Reading a nanobody interface with a bacterial DUF433 protein

The starting design is a nanobody that sits against a patch made mostly of loops on a bacterial DUF433 domain-containing protein.

Target sequence: MKFERITINPEICTGKPCIRGLRFPVSRLLGLLAAGDTREEILAQFPYLEPEDIEDALRYAAWLAEDEVVEFAR

Starting nanobody: EVQLVESGGGLVQPGRSLTLSCAASGFSIEDAINGWYRQAPGKQRELVAAIDIGTIYDADSVKGRFTISRDNAKNSIYLQMNSLRPEDTALYYCAAETDGSDSPFTYWGQGTQVTVSS

A model of the two together, with the target as the first chain:
């Protein structure tokens, strides 16, 4: 499984998985969804995000829950 | 503790310019996505411009007229607003999207009023 929109860079957010090299962690995006924010509300508040960013973050979370080996974007 | 303090708002005539400033403390602006939001009467708050390493967002309504910038040495974020229009009238907020695991993920200033009127 490949996550094209998820980046891991030690210089960005102390190496947390982030969206497309932005200082926006996947964990933050997932936290917004868990708090009940809709995809539409998130994209309205952070219009530099894209709908596919949210879907990749969700697929990444699903992969973590299964504990499978996967390749990350470099 | 994180604080964001906006300044530079005021009453101006259409076509004029203003520079908004946001002095940040309690974190380094280099570690955050910083943005300017605005809220006009009867409307929802909207992102106007955002900066990470460089500019990552300009709203279509302000494109070519507003420029976000930062000064890392002063730990400050700026919004240069040129060719102001009455529809730019709003309360303008500085915001920081930090990468910490602590809540909240977004810090807000108290806002500075910009009024564009003849």
């Amino acid at each position: 499984m490949k996550f094209e929109r998820i980046t891991i860079n030690p210089e960005i957010c102390t190496g947390k998985p982030c969206i497309r090299g932005l200082r926006f962690p996947v964990s933050r995006l997932l936290g917004l969804l868990a708090a009940g924010d809709t995809r539409e509300e998130i994209l309205a508040q952070f219009p530099y995000l894209e709908p596919e960013d949210i879907e990749d973050a969700l697929r990444y979370a699903a992969w973590l829950a299964e504990d499978e080996v996967v390749e990350f974007a470099r | 503790e994180v604080q964001l303090v906006e300044s530079g708002g005021g009453l101006v005539q259409p076509g004029r310019s203003l520079t908004l400033s946001c002095a940040a403390s309690g974190f380094s602006i280099e570690d955050a996505i910083n943005g300017w939001y605005r809220q006009a009467p009867g409307k929802q708050r909207e992102l106007v411009a955002a900066i990470d390493i460089g500019t990552i967002y300009d709203a279509d309504s302000v494109k070519g007229r507003f420029t976000i910038s930062r000064d890392n040495a002063k730990n400050s974020i700026y919004l240069q607003m040129n060719s102001l229009r009455p529809e730019d009238t709003a309360l303008y907020y500085c915001a920081a999207e930090t990468d910490g695991s602590d809540s909240p993920f977004t810090y807000w200033g108290q806002g500075t009023q910009v009024t564009v009127s003849s």

Numbering is sequential along each chain and follows no antibody scheme. Every structure and outcome here is a computed prediction, untested at the bench.

The binder meets target R23 through a backbone hydrogen bond from E30 and a salt bridge from D52. Binder I33, L47, A50, I56 and Y57 gather around target Y48 and its neighbours, while binder Y37 hydrogen-bonds to the backbone of target Q45. In CDR3, E97, F105 and T106 engage target R28, and D99 touches target C13 and K16. Each step compares a variant with the reference, meaning the best design so far.

We begin with F105Y in CDR3, where the phenylalanine rests against target R28 and makes a backbone hydrogen bond to it. For the F105Y variant, the predicted binding affinity improves, and it becomes the reference. Tyrosine keeps the packing but not that bond, and binder S101 gains a hydrogen bond to target K16. The benefit may come from a small resettling of the loop.

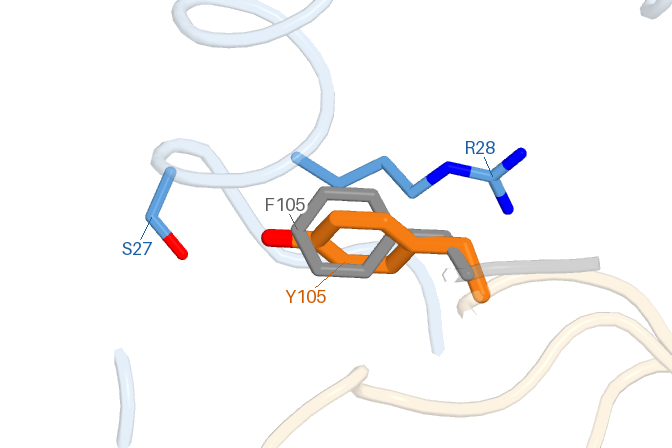
F105Y beside target S27 and R28, with the old side chain gray, the new one orange and target residues blue. Dashes in these pictures mark polar contacts in a single prediction; some don't hold up in repeat predictions, and the text doesn't count them.

The next step pairs Y57D in CDR2 with Y105E. Y57 lies against target P47 and Y48, and Y105 against target R28. For binding to the target, the pair is predicted to be strongly detrimental. The binder can no longer be placed reliably. Losing aromatic surface is a plausible cause, though the two changes cannot be separated.

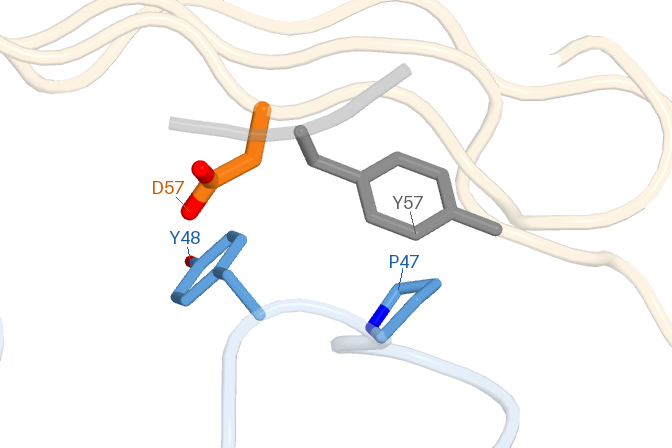
Y57D beside target P47 and Y48.

Now take I56T with Y105K. I56, in CDR2, touches target L22 and Y48, while Y105 touches target R28. If these changes are made, binding is expected to be much poorer. No dependable binding arrangement emerges. Threonine offers less nonpolar surface and lysine brings positive charge toward an arginine, so either could be responsible.

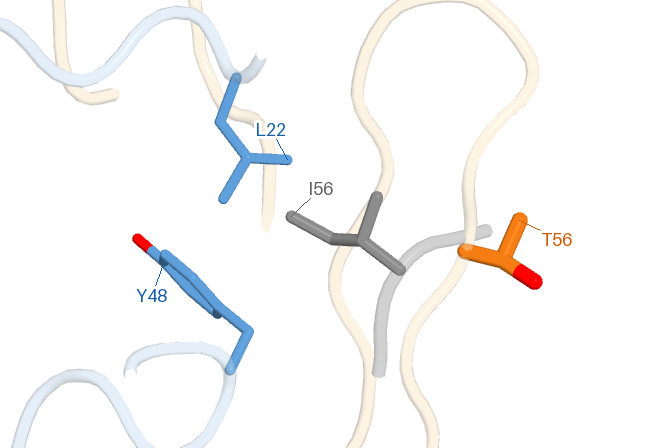
I56T, overlaid on the earlier design's pose, with target L22 and Y48.

E30R in CDR1 comes with D52L in CDR2. E30 makes a backbone hydrogen bond to target R23. D52 forms a salt bridge with that arginine, bonds to its backbone, and lies against it and target L22. With E30R and D52L, predicted binding deteriorates sharply versus the reference. The binder's position becomes uncertain, perhaps because acidic groups near the arginine give way to a hydrocarbon and a positive charge.

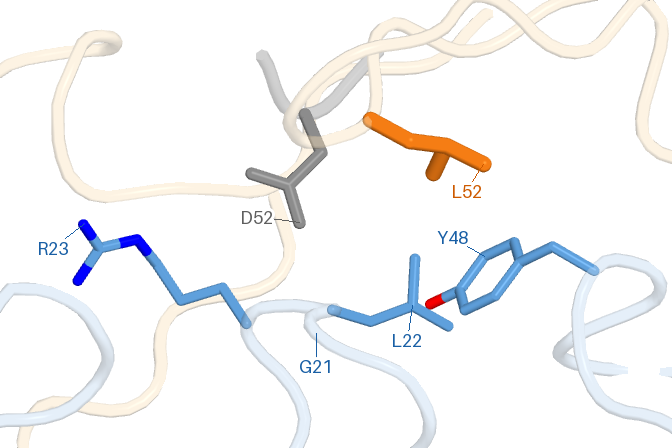
D52L among target G21, L22, R23 and Y48.

I53D changes a CDR2 isoleucine that only grazes target R23. For this variant, the computed affinity improves, and D53 joins Y105 in the reference. The aspartate forms a salt bridge with target R23, alongside binder D52. An arginine spreads its charge over a broad group that can engage several partners, which probably explains why another acid fits.

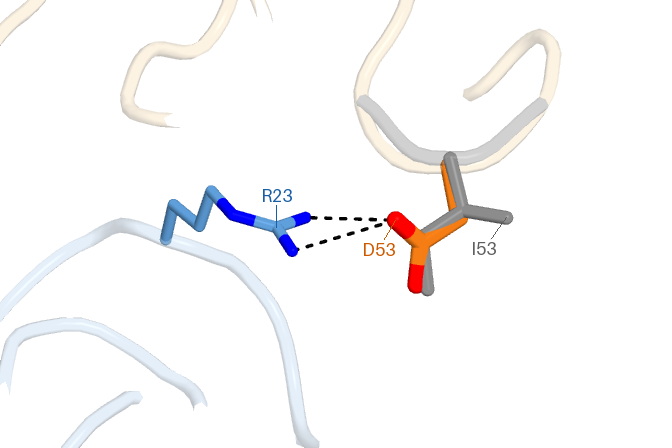
I53D beside target R23.

Next, Y57M and Y105E replace the rings that cover target P47 and Y48 and target R28, respectively. For modelled binding, the combination is highly detrimental, and it yields no trustworthy pose. Flexible methionine may be a poor substitute for a flat ring, but the glutamate could equally be at fault.

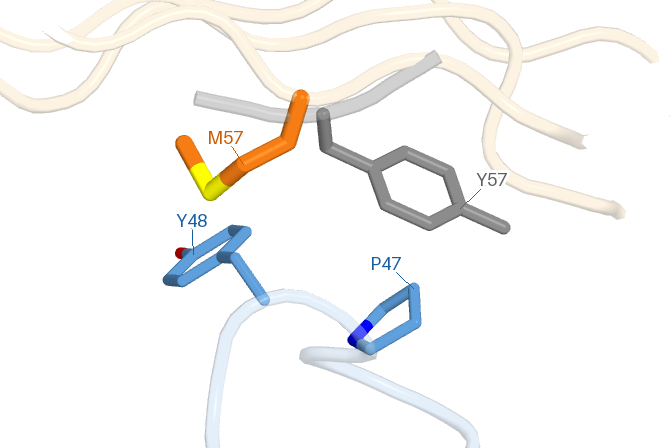
Y57M, superimposed on the earlier design's pose, with target P47 and Y48.

E97I alters a CDR3 glutamate that forms a salt bridge with target R28 and leans on target F46. If E97I is made, binding is predicted to be far poorer. The complex is too uncertain for its contacts to be read. Isoleucine can supply nonpolar surface but cannot pair with arginine, which suggests that the charge matters here.

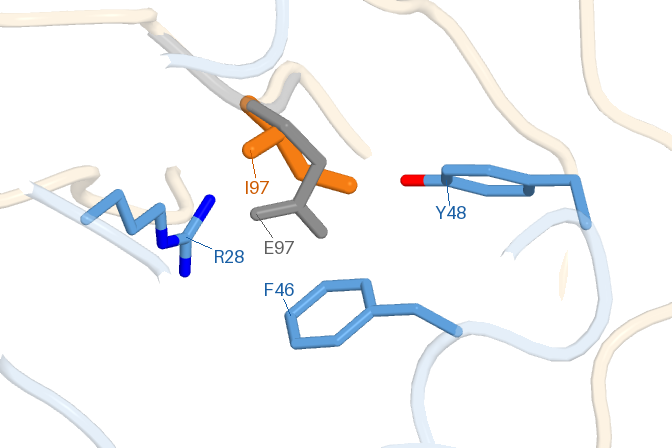
E97I, laid onto the earlier design's pose, with target R28, F46 and Y48.

Consider I56L with E97R. I56 rests on target L22 and Y48, and E97 meets target R28 and F46. After these changes, computed binding falls far below that of the reference, with no clear placement of the binder. An arginine facing target R28 would plausibly be repelled, and the effect of the milder leucine change remains unknown.

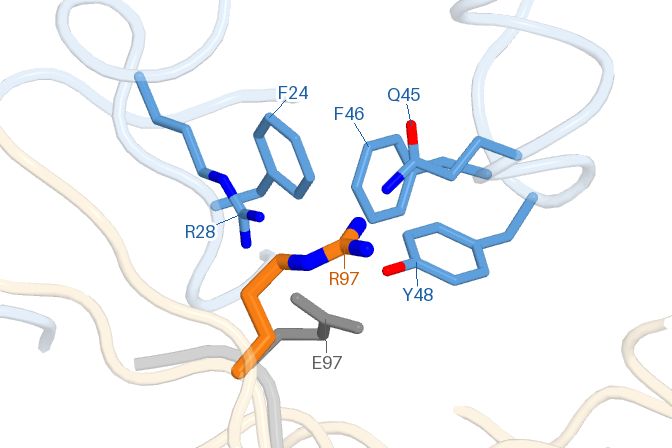
E97R, overlaid on the earlier design's pose, with target F24, R28, Q45, F46 and Y48.

Further along CDR3 comes D99V. The aspartate touches target C13 and makes a backbone hydrogen bond to target K16. For the D99V variant, predicted affinity declines steeply, and no reliable complex is obtained. The old contacts do not fully explain this. Valine branches close to the backbone and may distort the loop, or the negative charge may be missed near the target's lysine.

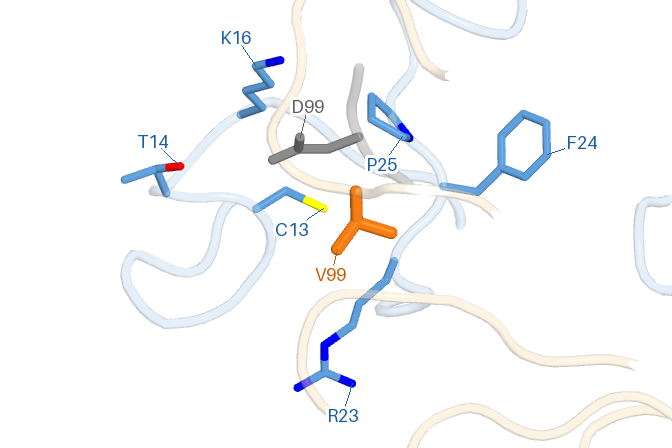
D99V, placed on the earlier design's pose, with target residues including C13, T14 and K16.

D52A and D99T change two aspartates together, the first engaged with target L22 and R23, the second with target C13 and K16. For binding to the target, this is expected to be very detrimental. The pose is again unresolved. Alanine cannot form a salt bridge, and threonine is branched and uncharged like valine, so both may contribute.

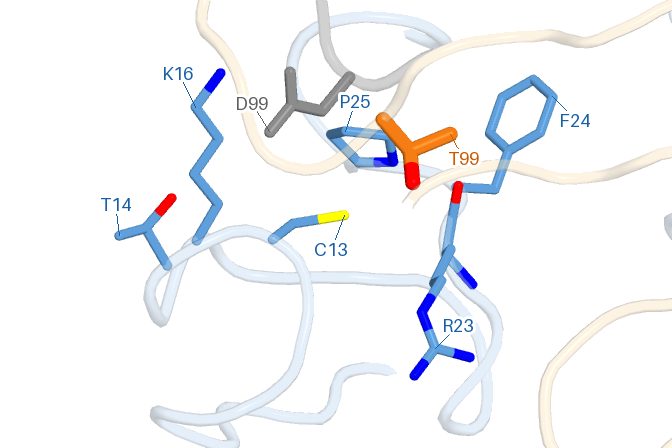
D99T, laid onto the earlier design's pose, with target residues including C13, T14 and K16.

Y57T changes only the tyrosine lying over target P47 and Y48. If it is made, modelled binding is much poorer. The binder has no convincing position on the target. Threonine retains a hydroxyl but is far shorter, so the broad ring is probably what this surface needs.

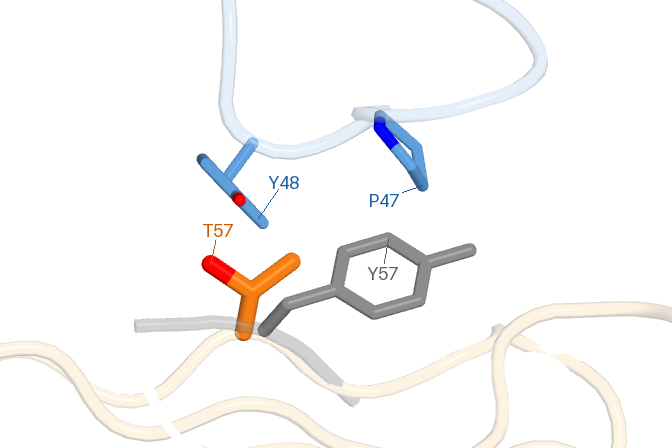
Y57T, superimposed on the earlier design's pose, with target P47 and Y48.

I29V in CDR1 and G54K in CDR2 alter residues that have no lasting contact with the target. With I29V and G54K, predicted binding improves over the reference, and both are carried forward. Neither new residue holds a target contact, and binder framework R70 now sits near target R23, a normally unfavorable meeting of like charges. The contacts do not explain the gain, and neither change can be credited alone.

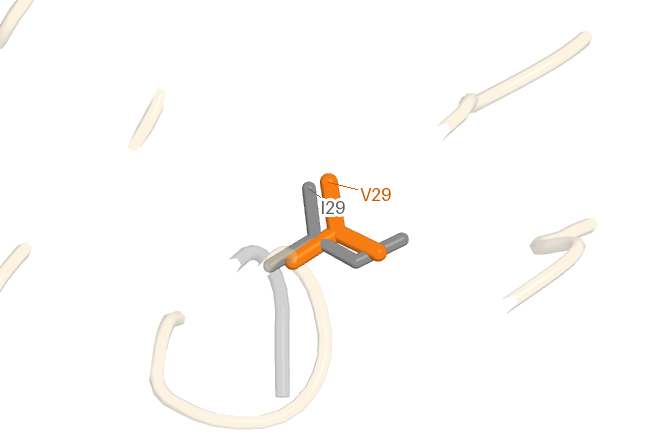
I29V, with no target residue near enough to be drawn.

Y57N returns to the tyrosine that covers target P47 and Y48. For this variant, the computed affinity declines greatly. Asparagine still reaches target Y48 but loses P47, and binder R70 is no longer near target R23. Proline packs well against aromatic faces, so the missing ring is again the likely cause.

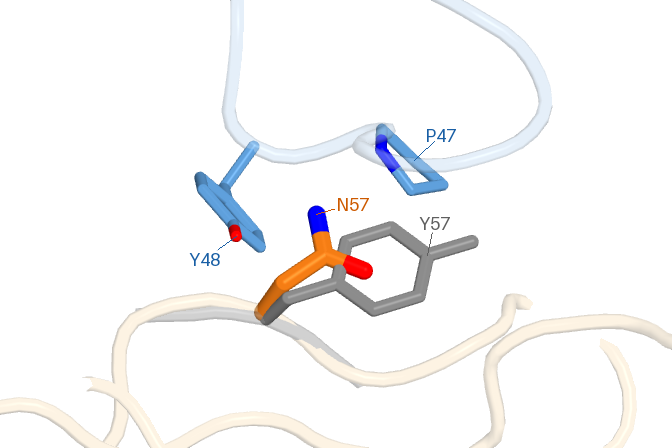
Y57N beside target P47 and Y48.

D53I puts isoleucine back where aspartate forms a salt bridge with target R23. For binding, D53I is predicted to be detrimental. The isoleucine makes no consistent contact, and although binder R70 also leaves the arginine's vicinity, this apparently does not make up for the lost salt bridge.

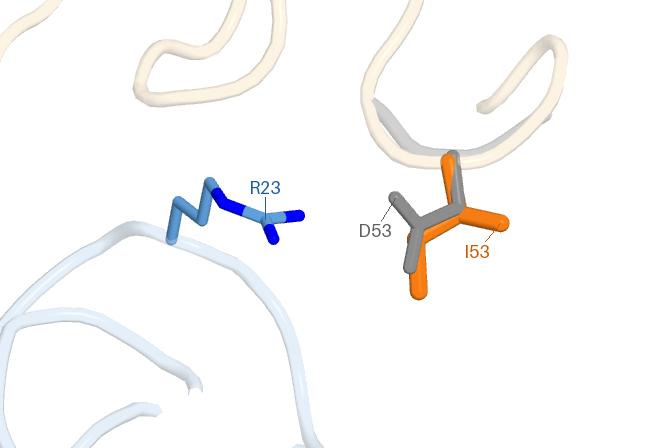
D53I next to target R23.

D52G removes a side chain that lies against target R23, pairs with its charge and hydrogen-bonds to its backbone. If D52G is made, binding is expected to be far poorer. Glycine keeps none of these interactions, which probably accounts for the drop. The close approach of binder R70 to target R23 also disappears.

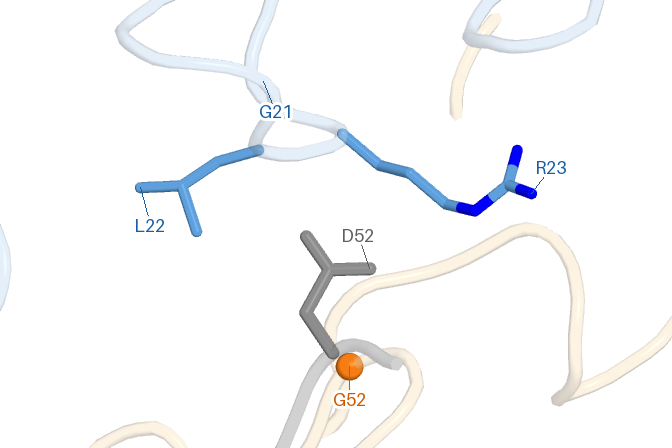
D52G with target G21, L22 and R23.

D52L, this time alone, replaces the same partner of target R23 with a nonpolar residue of similar shape. With D52L, modelled binding deteriorates severely versus the reference. Leucine touches target L22 and R23 but makes no polar bonds. Binder E30 and D53 also lose their bonds to target R23, and binder I33 loses target F24. Filling the space seems insufficient, and the aspartate may help hold its neighbours in register.

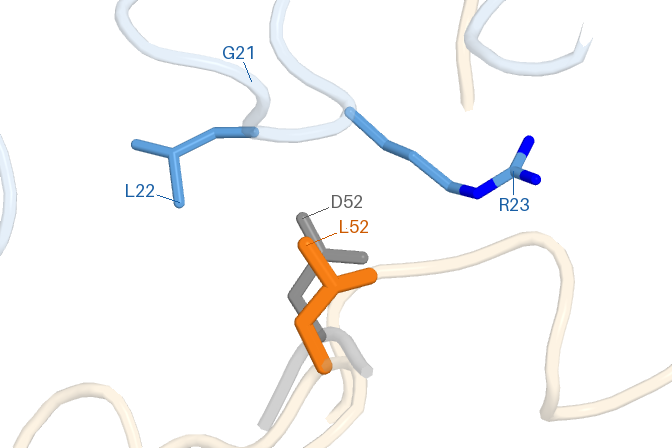
D52L with target G21, L22 and R23.

D52L with D53S changes the adjacent aspartates that each form a salt bridge with target R23. For this variant, predicted affinity declines sharply, and the reference stands. No credible pose remains, consistent with the arginine needing acidic partners in CDR2.

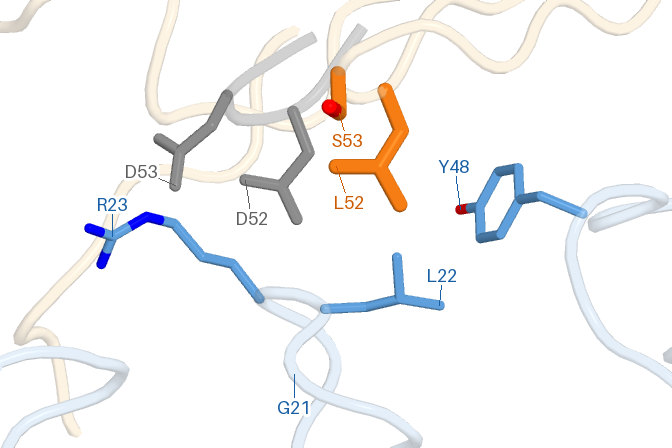
D52L and D53S among target G21, L22, R23 and Y48.

The best design of the series carries I29V, I53D, G54K and F105Y. Its predicted binding is far better than that of the start, and its interface is modelled with confidence.

Final nanobody: EVQLVESGGGLVQPGRSLTLSCAASGFSVEDAINGWYRQAPGKQRELVAAIDDKTIYDADSVKGRFTISRDNAKNSIYLQMNSLRPEDTALYYCAAETDGSDSPYTYWGQGTQVTVSS

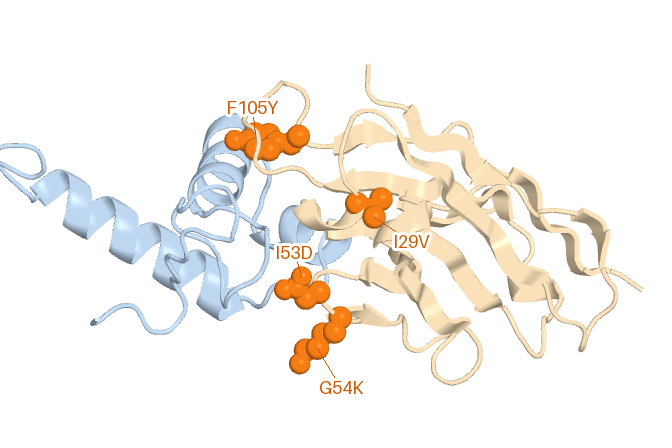
The whole final complex, with the target pale blue, the binder pale orange and the side chains that differ from the start as orange spheres.

The predictions favor a binder that meets this target's arginines with acids and covers its nonpolar patch with a ring. That means aspartates at binder positions 52 and 53 for target R23, with 52 the more costly to lose, glutamate at binder 97 for target R28, and tyrosine at binder 57 over target P47 and Y48. They also favor keeping binder D99 near target C13 and K16, and tyrosine over phenylalanine at binder 105. Binder V29 and K54 are favored as a pair, for reasons that remain unclear.

What the predictions disfavor is replacing those acids with uncharged residues, even ones that fill the space, or shrinking binder Y57 to a small polar side chain. Changing binder I56, placing a charge at 105, or putting arginine at 30 or 97 also looks risky, although each of these appears only alongside another change.